# Side-chain swaps in a minibinder for a TrmB-domain protein

The target is a transcription regulator TrmB N-terminal domain-containing protein from the DPANN group.

Target sequence: MEQDSIMIGIFGRTPALRVFDFLLDNNIFDYTKTDIAKGAGITRPTLYKIWDKFIKWGLVVKTRKINRTQLYKINLQSPIVKKVMEIEMKVSLQEIEPKRNNIMKPVAARL

Starting binder sequence: MSLLQQIIERLKEFNEAAVIWADLIVTELIRGGFSEEGVEELGQEIVYRYLRKRGYSEKDAKKIAEELIKAYLKVRKELEQ

Structure prediction before any mutation:
Amino acid sequence: MEQDSIMIGIFGRTPALRVFDFLLDNNIFDYTKTDIAKGAGITRPTLYKIWDKFIKWGLVVKTRKINRTQLYKINLQSPIVKKVMEIEMKVSLQEIEPKRNNIMKPVAARL
Amino acid sequence: MSLLQQIIERLKEFNEAAVIWADLIVTELIRGGFSEEGVEELGQEIVYRYLRKRGYSEKDAKKIAEELIKAYLKVRKELEQ
């Protein structure tokens, strides 16, 4: 069972964050909007309400069409996407901070 | 071309997002003053924990974390020379 992302943990399970997490977790493939809604666990009408912002703000890119259906994937070149990834990295680093101090401290030297 | 883009092109066997993750992690650990060995060890731990939270098996998460961080550090060192 997948755990919620750090962003969802902080800001809640909003439709936008569920879509963002699905696309980032599955960034190798491109998807139709129908598959995105299914993968994110939201309805297609809910996806349509937010989708124009994902396009407008460059969070996704159009990739290819199959049988008149447009496919999309997350835009890893977006500064916004990179900032979200940085937030998740910063939180992950804080979770190991006590371990790193113990691991990395040099043995006390006596002169 | 940026250092990160050069690393991505050399590590085509890895998913691009994974390489970006490695770059973010390693860069922050270096900024934090960790030794070369500490960066590798902690970088692998961070990637491992992230993959486990995302549903990867213990075996797969460990393998991916080790391979990704080692490959990233090797290529970064070569490009900085």

All structures and binding effects described here come from computer prediction, not from experiments.

## N15->D

Binder loop residue N15 has no dependable contacts, since the starting design cannot be placed confidently on the target. What does a negative charge do here?

Result: The ranking is essentially unchanged. Placement stays uncertain, and the start remains the working design.

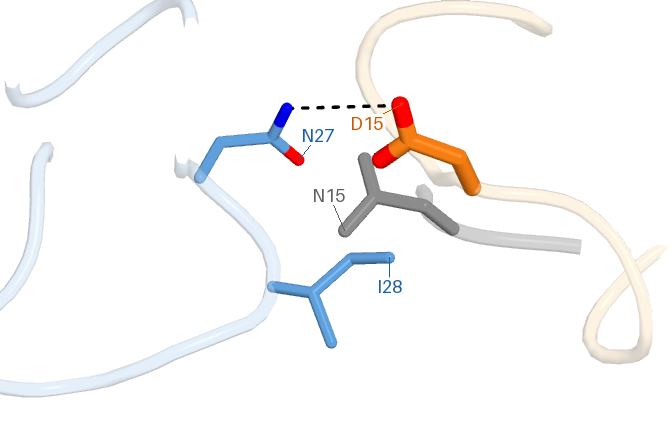
N15->D near target N27 and I28, with the old side chain gray, the new one orange and target residues blue. The close-ups each come from a single predicted structure, whose polar contacts are dashed; some don't hold up in repeat predictions, and the text doesn't count them.

## L29->F

L29, in the binder's second helix, also lacks a known partner. How does an aromatic ring compare?

Result: The swap is predicted to be harmless, but it settles no binding position, and leucine stays.

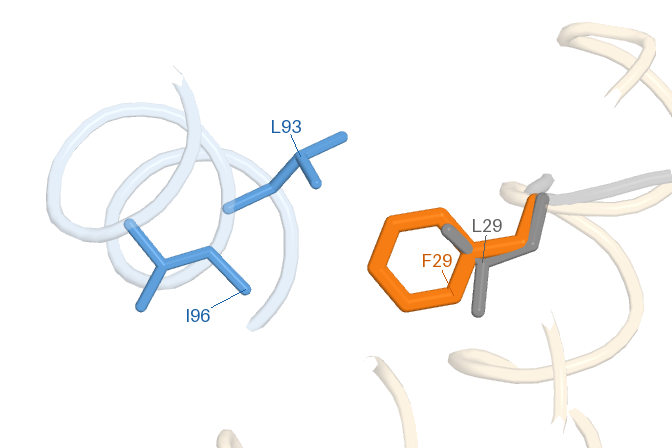
L29->F with target L93 and I96.

## G38->M

G38, in the binder's third helix, has no side chain or established contacts. What if it becomes methionine?

Result: Predicted affinity decreases, with no reliable pose to explain why.

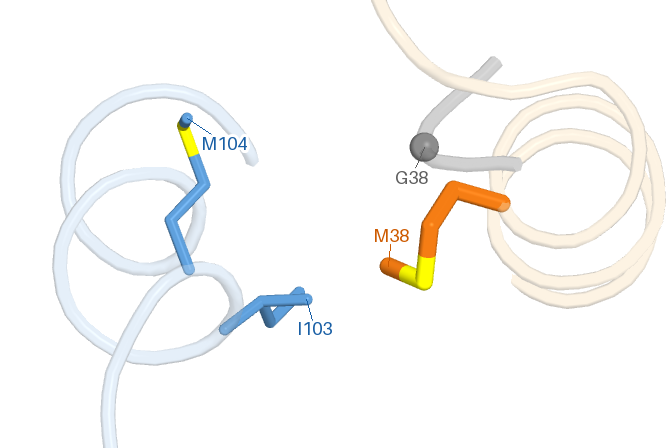
G38->M with target I103 and M104.

## K53->L

Further along that helix, K53 has no assignable partner yet. What follows when branched, uncharged leucine replaces it?

Result: This variant ranks lower. Its docking is too uncertain to suggest a cause.

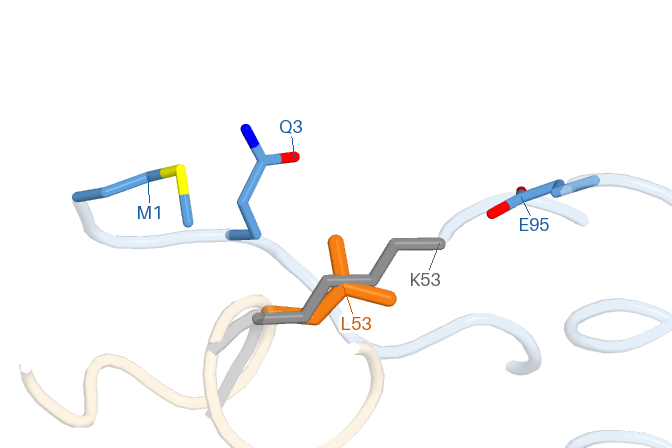
K53->L with target M1, Q3 and E95.

## E16->N

The contacts of E16, in binder helix 2, are likewise unresolved. How does a shorter, neutral side chain fare?

Result: It brings a predicted loss, again without trustworthy contacts to interpret.

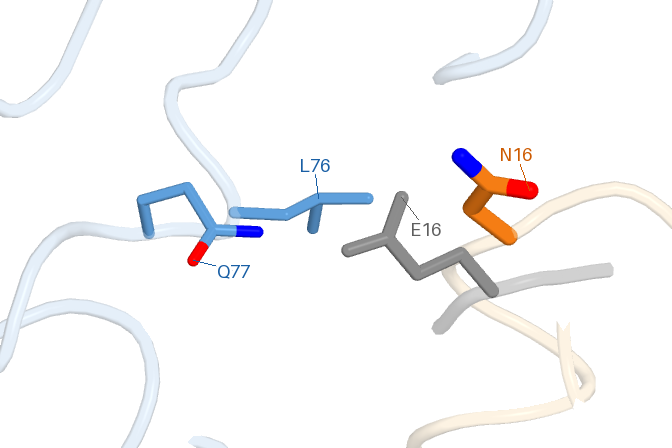
E16->N with target L76 and Q77.

## R54->N

R54, in binder helix 3, has no defined partner at this stage. Does trading its length and charge for a small amide matter?

Result: The swap is predicted to be harmful, and the binder's position remains unclear.

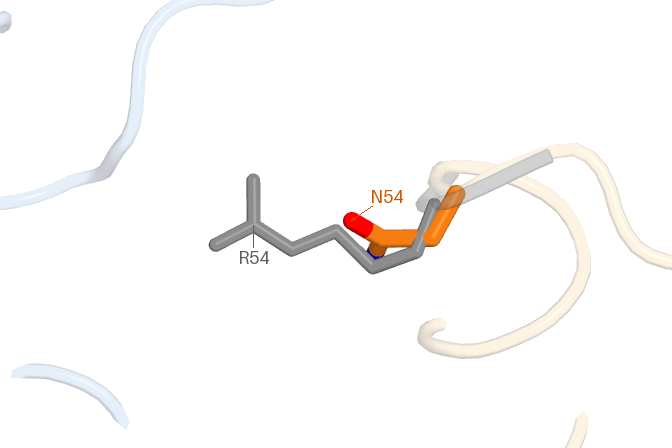
R54->N, with the old binder overlaid on the new pose and no target residue near enough to draw.

## I25->A

I25 is a bulky residue in binder helix 2, with undetermined contacts. What happens when it shrinks to alanine?

Result: Predicted affinity increases, and this variant becomes the working design. The binder now docks confidently, with A25 against target M89. The smaller side chain probably lets the helices approach each other.

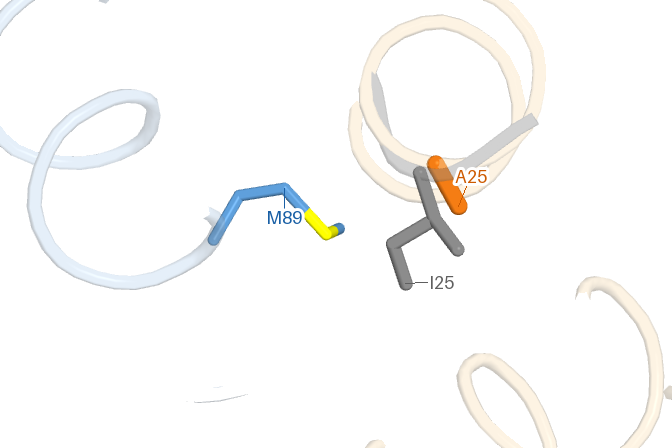
I25->A with target M89.

## E28->D

In binder helix 2, E28 forms a salt bridge with target K90 and touches target L93. Does a shorter acid make a difference?

Result: Predicted affinity holds about level, so glutamate stays. D28 keeps the bridge and touches target M89, suggesting that either length fits.

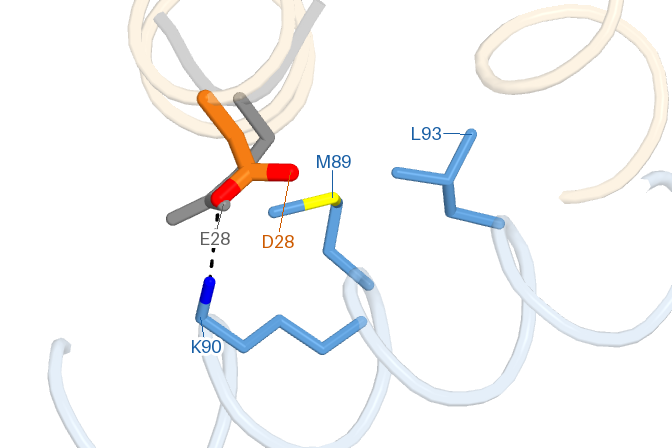
E28->D with target M89, K90 and L93.

## L29->K

Binder L29 now rests against target L93. How does lysine do in its place?

Result: The modelled interface deteriorates. K29 keeps that contact and pairs with target E97, but the binder shifts. Its Y50 gains hydrogen bonds, while its A25 leaves target M89 and its E28 approaches the similarly charged target E86. The rearrangement may cost more than the new bonds return.

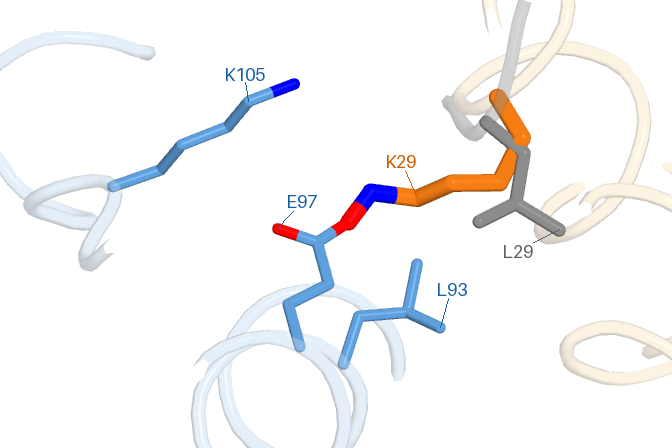
L29->K with target L93, E97 and K105.

## L24->Q

L24, in binder helix 2, nestles among target M85, E86 and M89. What does a polar side chain of similar size do?

Result: The variant ranks about the same and is not carried forward. Q24 preserves all three contacts and hydrogen-bonds to the backbone of target K82, perhaps offsetting the cost of burying an amide.

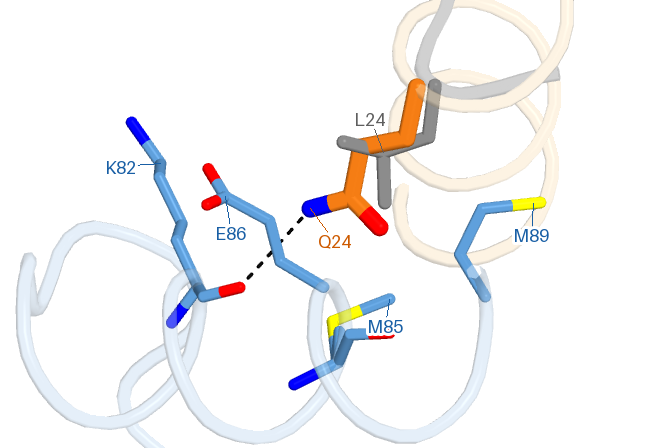
L24->Q with target K82, M85, E86 and M89.

## L24->A

What if binder L24, still against target M85, E86 and M89, is trimmed to alanine instead?

Result: Predicted affinity decreases sharply, and the binder loses its defined position. Since glutamine is tolerated, filling this space seems to matter more than being strictly hydrophobic.

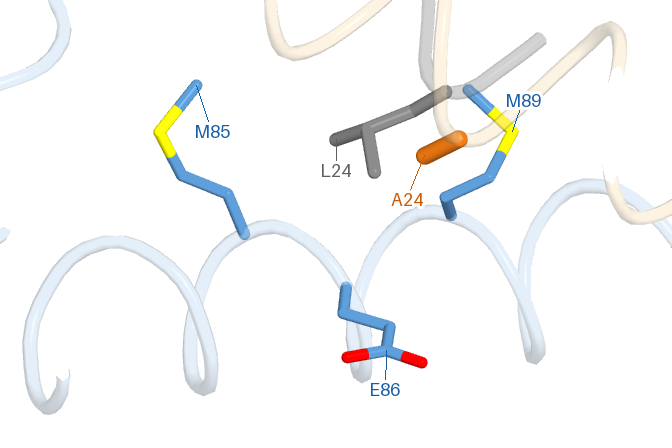
L24->A with target M85, E86 and M89.

## I46->L

From binder helix 3, I46 touches target M89, L93 and I96. Does moving its branch point one carbon outward matter?

Result: The modelled interface improves, and L46 joins the working design. It keeps those partners and adds target S92, although binder E28 moves near the negative target E86. Leucine's shape may fit better, and it generally suits helices more than isoleucine does.

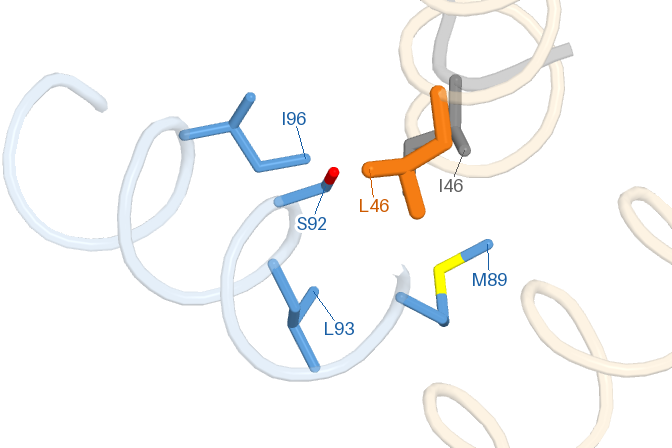
I46->L with target M89, S92, L93 and I96.

## L46->Y

Binder L46 now sits against target M89, S92, L93 and I96. How does this patch respond to tyrosine?

Result: A large predicted loss follows, and docking becomes unreliable. The rigid ring and its hydroxyl are probably too much for this mostly nonpolar site.

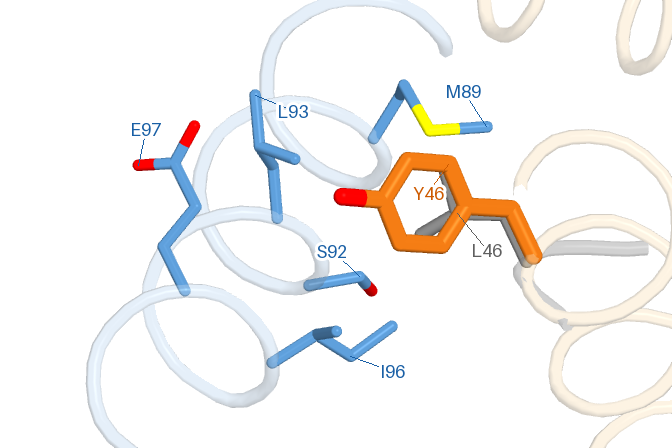
L46->Y with target M89, S92, L93, I96 and E97.

## A25->F

Binder A25 meets target M89 with a single methyl group. What does adding a phenyl ring do?

Result: The variant ranks far lower. F25 still touches target M89, but binder L46 no longer does. Crowding is a plausible cause, consistent with alanine also outranking isoleucine.

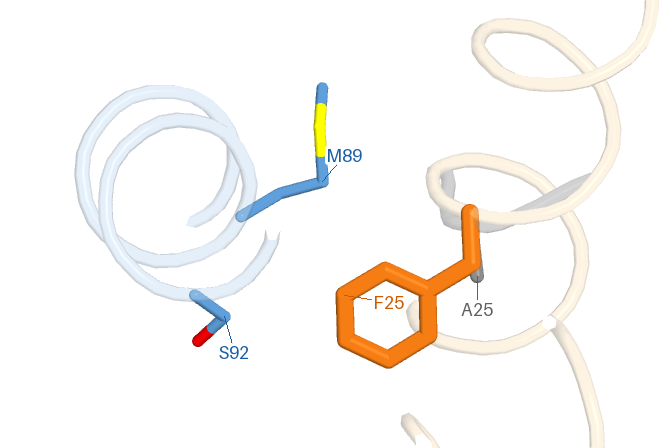
A25->F with target M89 and S92.

## G32->K

G32, late in binder helix 2, makes no consistent contact with the target. What comes of placing lysine there?

Result: The swap is predicted to be helpful and is kept. K32 lies against target L93 and forms a salt bridge with target E97. Binder R49 also pairs with target E95, while binder E28 loses its bridge to target K90. Reaching this acidic stretch likely explains the benefit.

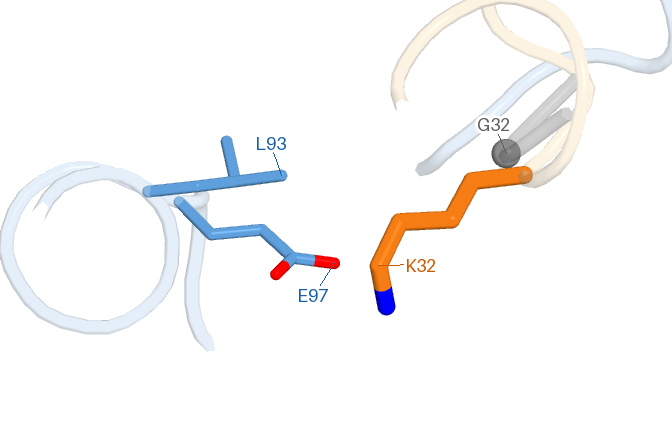
G32->K with target L93 and E97.

## W21->Y

W21, in binder helix 2, leans on target E88 and M89. How does a smaller aromatic compare?

Result: Tyrosine gives a predicted gain and enters the working design. Y21 touches only target M89, which binder A25 now leaves. Elsewhere, binder K53 reaches target I6, and binder R54 gains target D21 and L24. The smaller ring may allow helix 3 to settle closer.

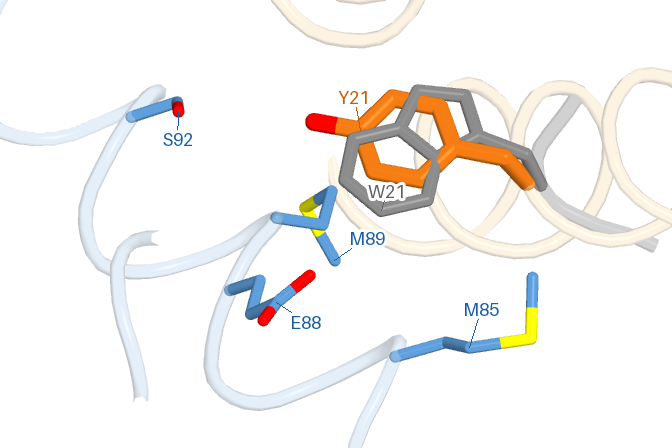
W21->Y with target M85, E88, M89 and S92.

## R54->Y

Binder R54 now forms salt bridges with target D21 and D25 and touches target L24. What happens with tyrosine here?

Result: Predicted affinity decreases. Y54 rests on target D25, but both bridges vanish, and a new one between binder K53 and target E88 apparently cannot compensate. Asparagine also ranks lower here, which suggests that the positive charge matters.

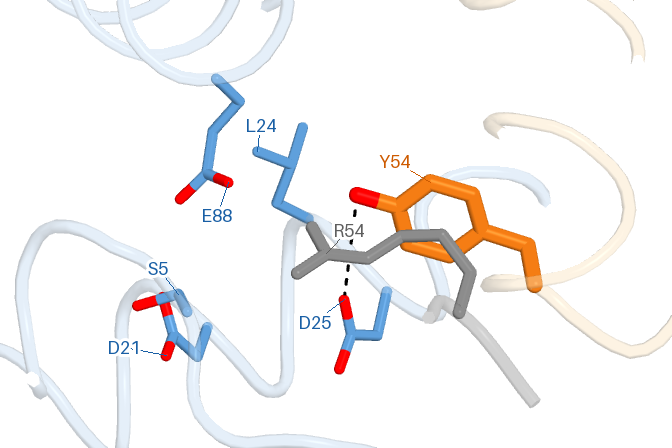
R54->Y with target S5, D21, L24, D25 and E88.

## F34->Y

Binder loop residue F34 contacts target M104. What does an added hydroxyl change?

Result: The ranking hardly moves, so phenylalanine stays. Y34 touches and hydrogen-bonds to target E97 instead, seemingly an even trade.

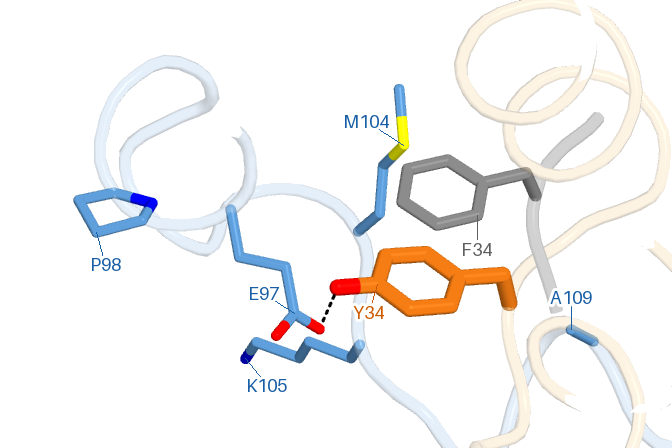
F34->Y with target E97, P98, M104, K105 and A109.

## K53->M

Binder K53 currently touches target I6. How does methionine, also flexible but uncharged, perform?

Result: This variant ranks higher and becomes the working design. M53 fits against target S5, I6 and E88, while binder Y50 gains target M85. An unbranched nonpolar chain may suit this spot. Leucine's earlier loss could reflect its branching or the poorly docked design it was tried in.

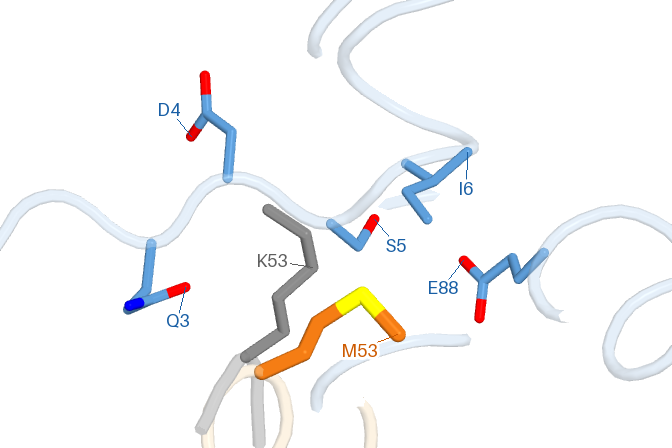
K53->M with target Q3, D4, S5, I6 and E88.

## The design with I25->A, I46->L, G32->K, W21->Y and K53->M

The best design overall carries these five swaps. It ranks far higher than the start and has a confidently predicted interface.

Final sequence: MSLLQQIIERLKEFNEAAVIYADLAVTELIRKGFSEEGVEELGQELVYRYLRMRGYSEKDAKKIAEELIKAYLKVRKELEQ

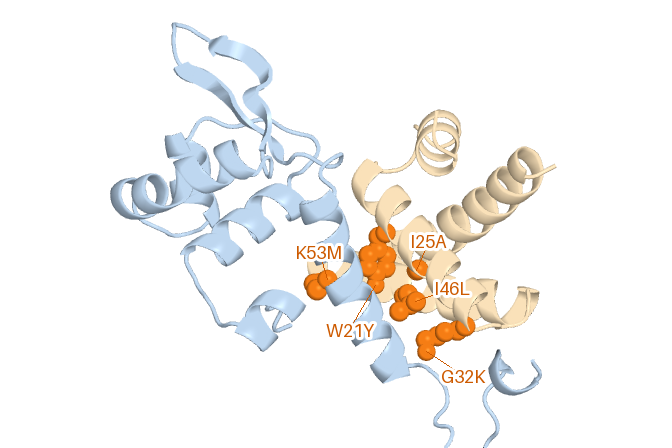
The final complex, with the target pale blue, the binder pale orange and the changed side chains as orange spheres.

## What this target wants from a binder

The predictions favor two binder helices covering the target's nonpolar stripe of M85, M89, L93 and I96, with closely matched side-chain sizes. On the binder, that means leucine or similarly sized glutamine at 24, small alanine at 25, leucine at 46, tyrosine over tryptophan at 21, and a nonpolar residue at 29.

Around this core, they favor positive charges facing acids: binder K32 with target E97, binder R49 with target E95, and binder R54 with target D21 and D25, although no variant tests R49 directly. Flexible methionine at binder position 53 suits the patch around target I6. Binder N15 and E16 add hydrogen bonds to target N27 and Q77, respectively.

The predictions argue against bulk at binder position 25, tyrosine at 46, alanine at 24 and removing the charge at 54. Lysine at 29 adds a broader caution: a new salt bridge can accompany a predicted loss when the rest of the interface shifts with it.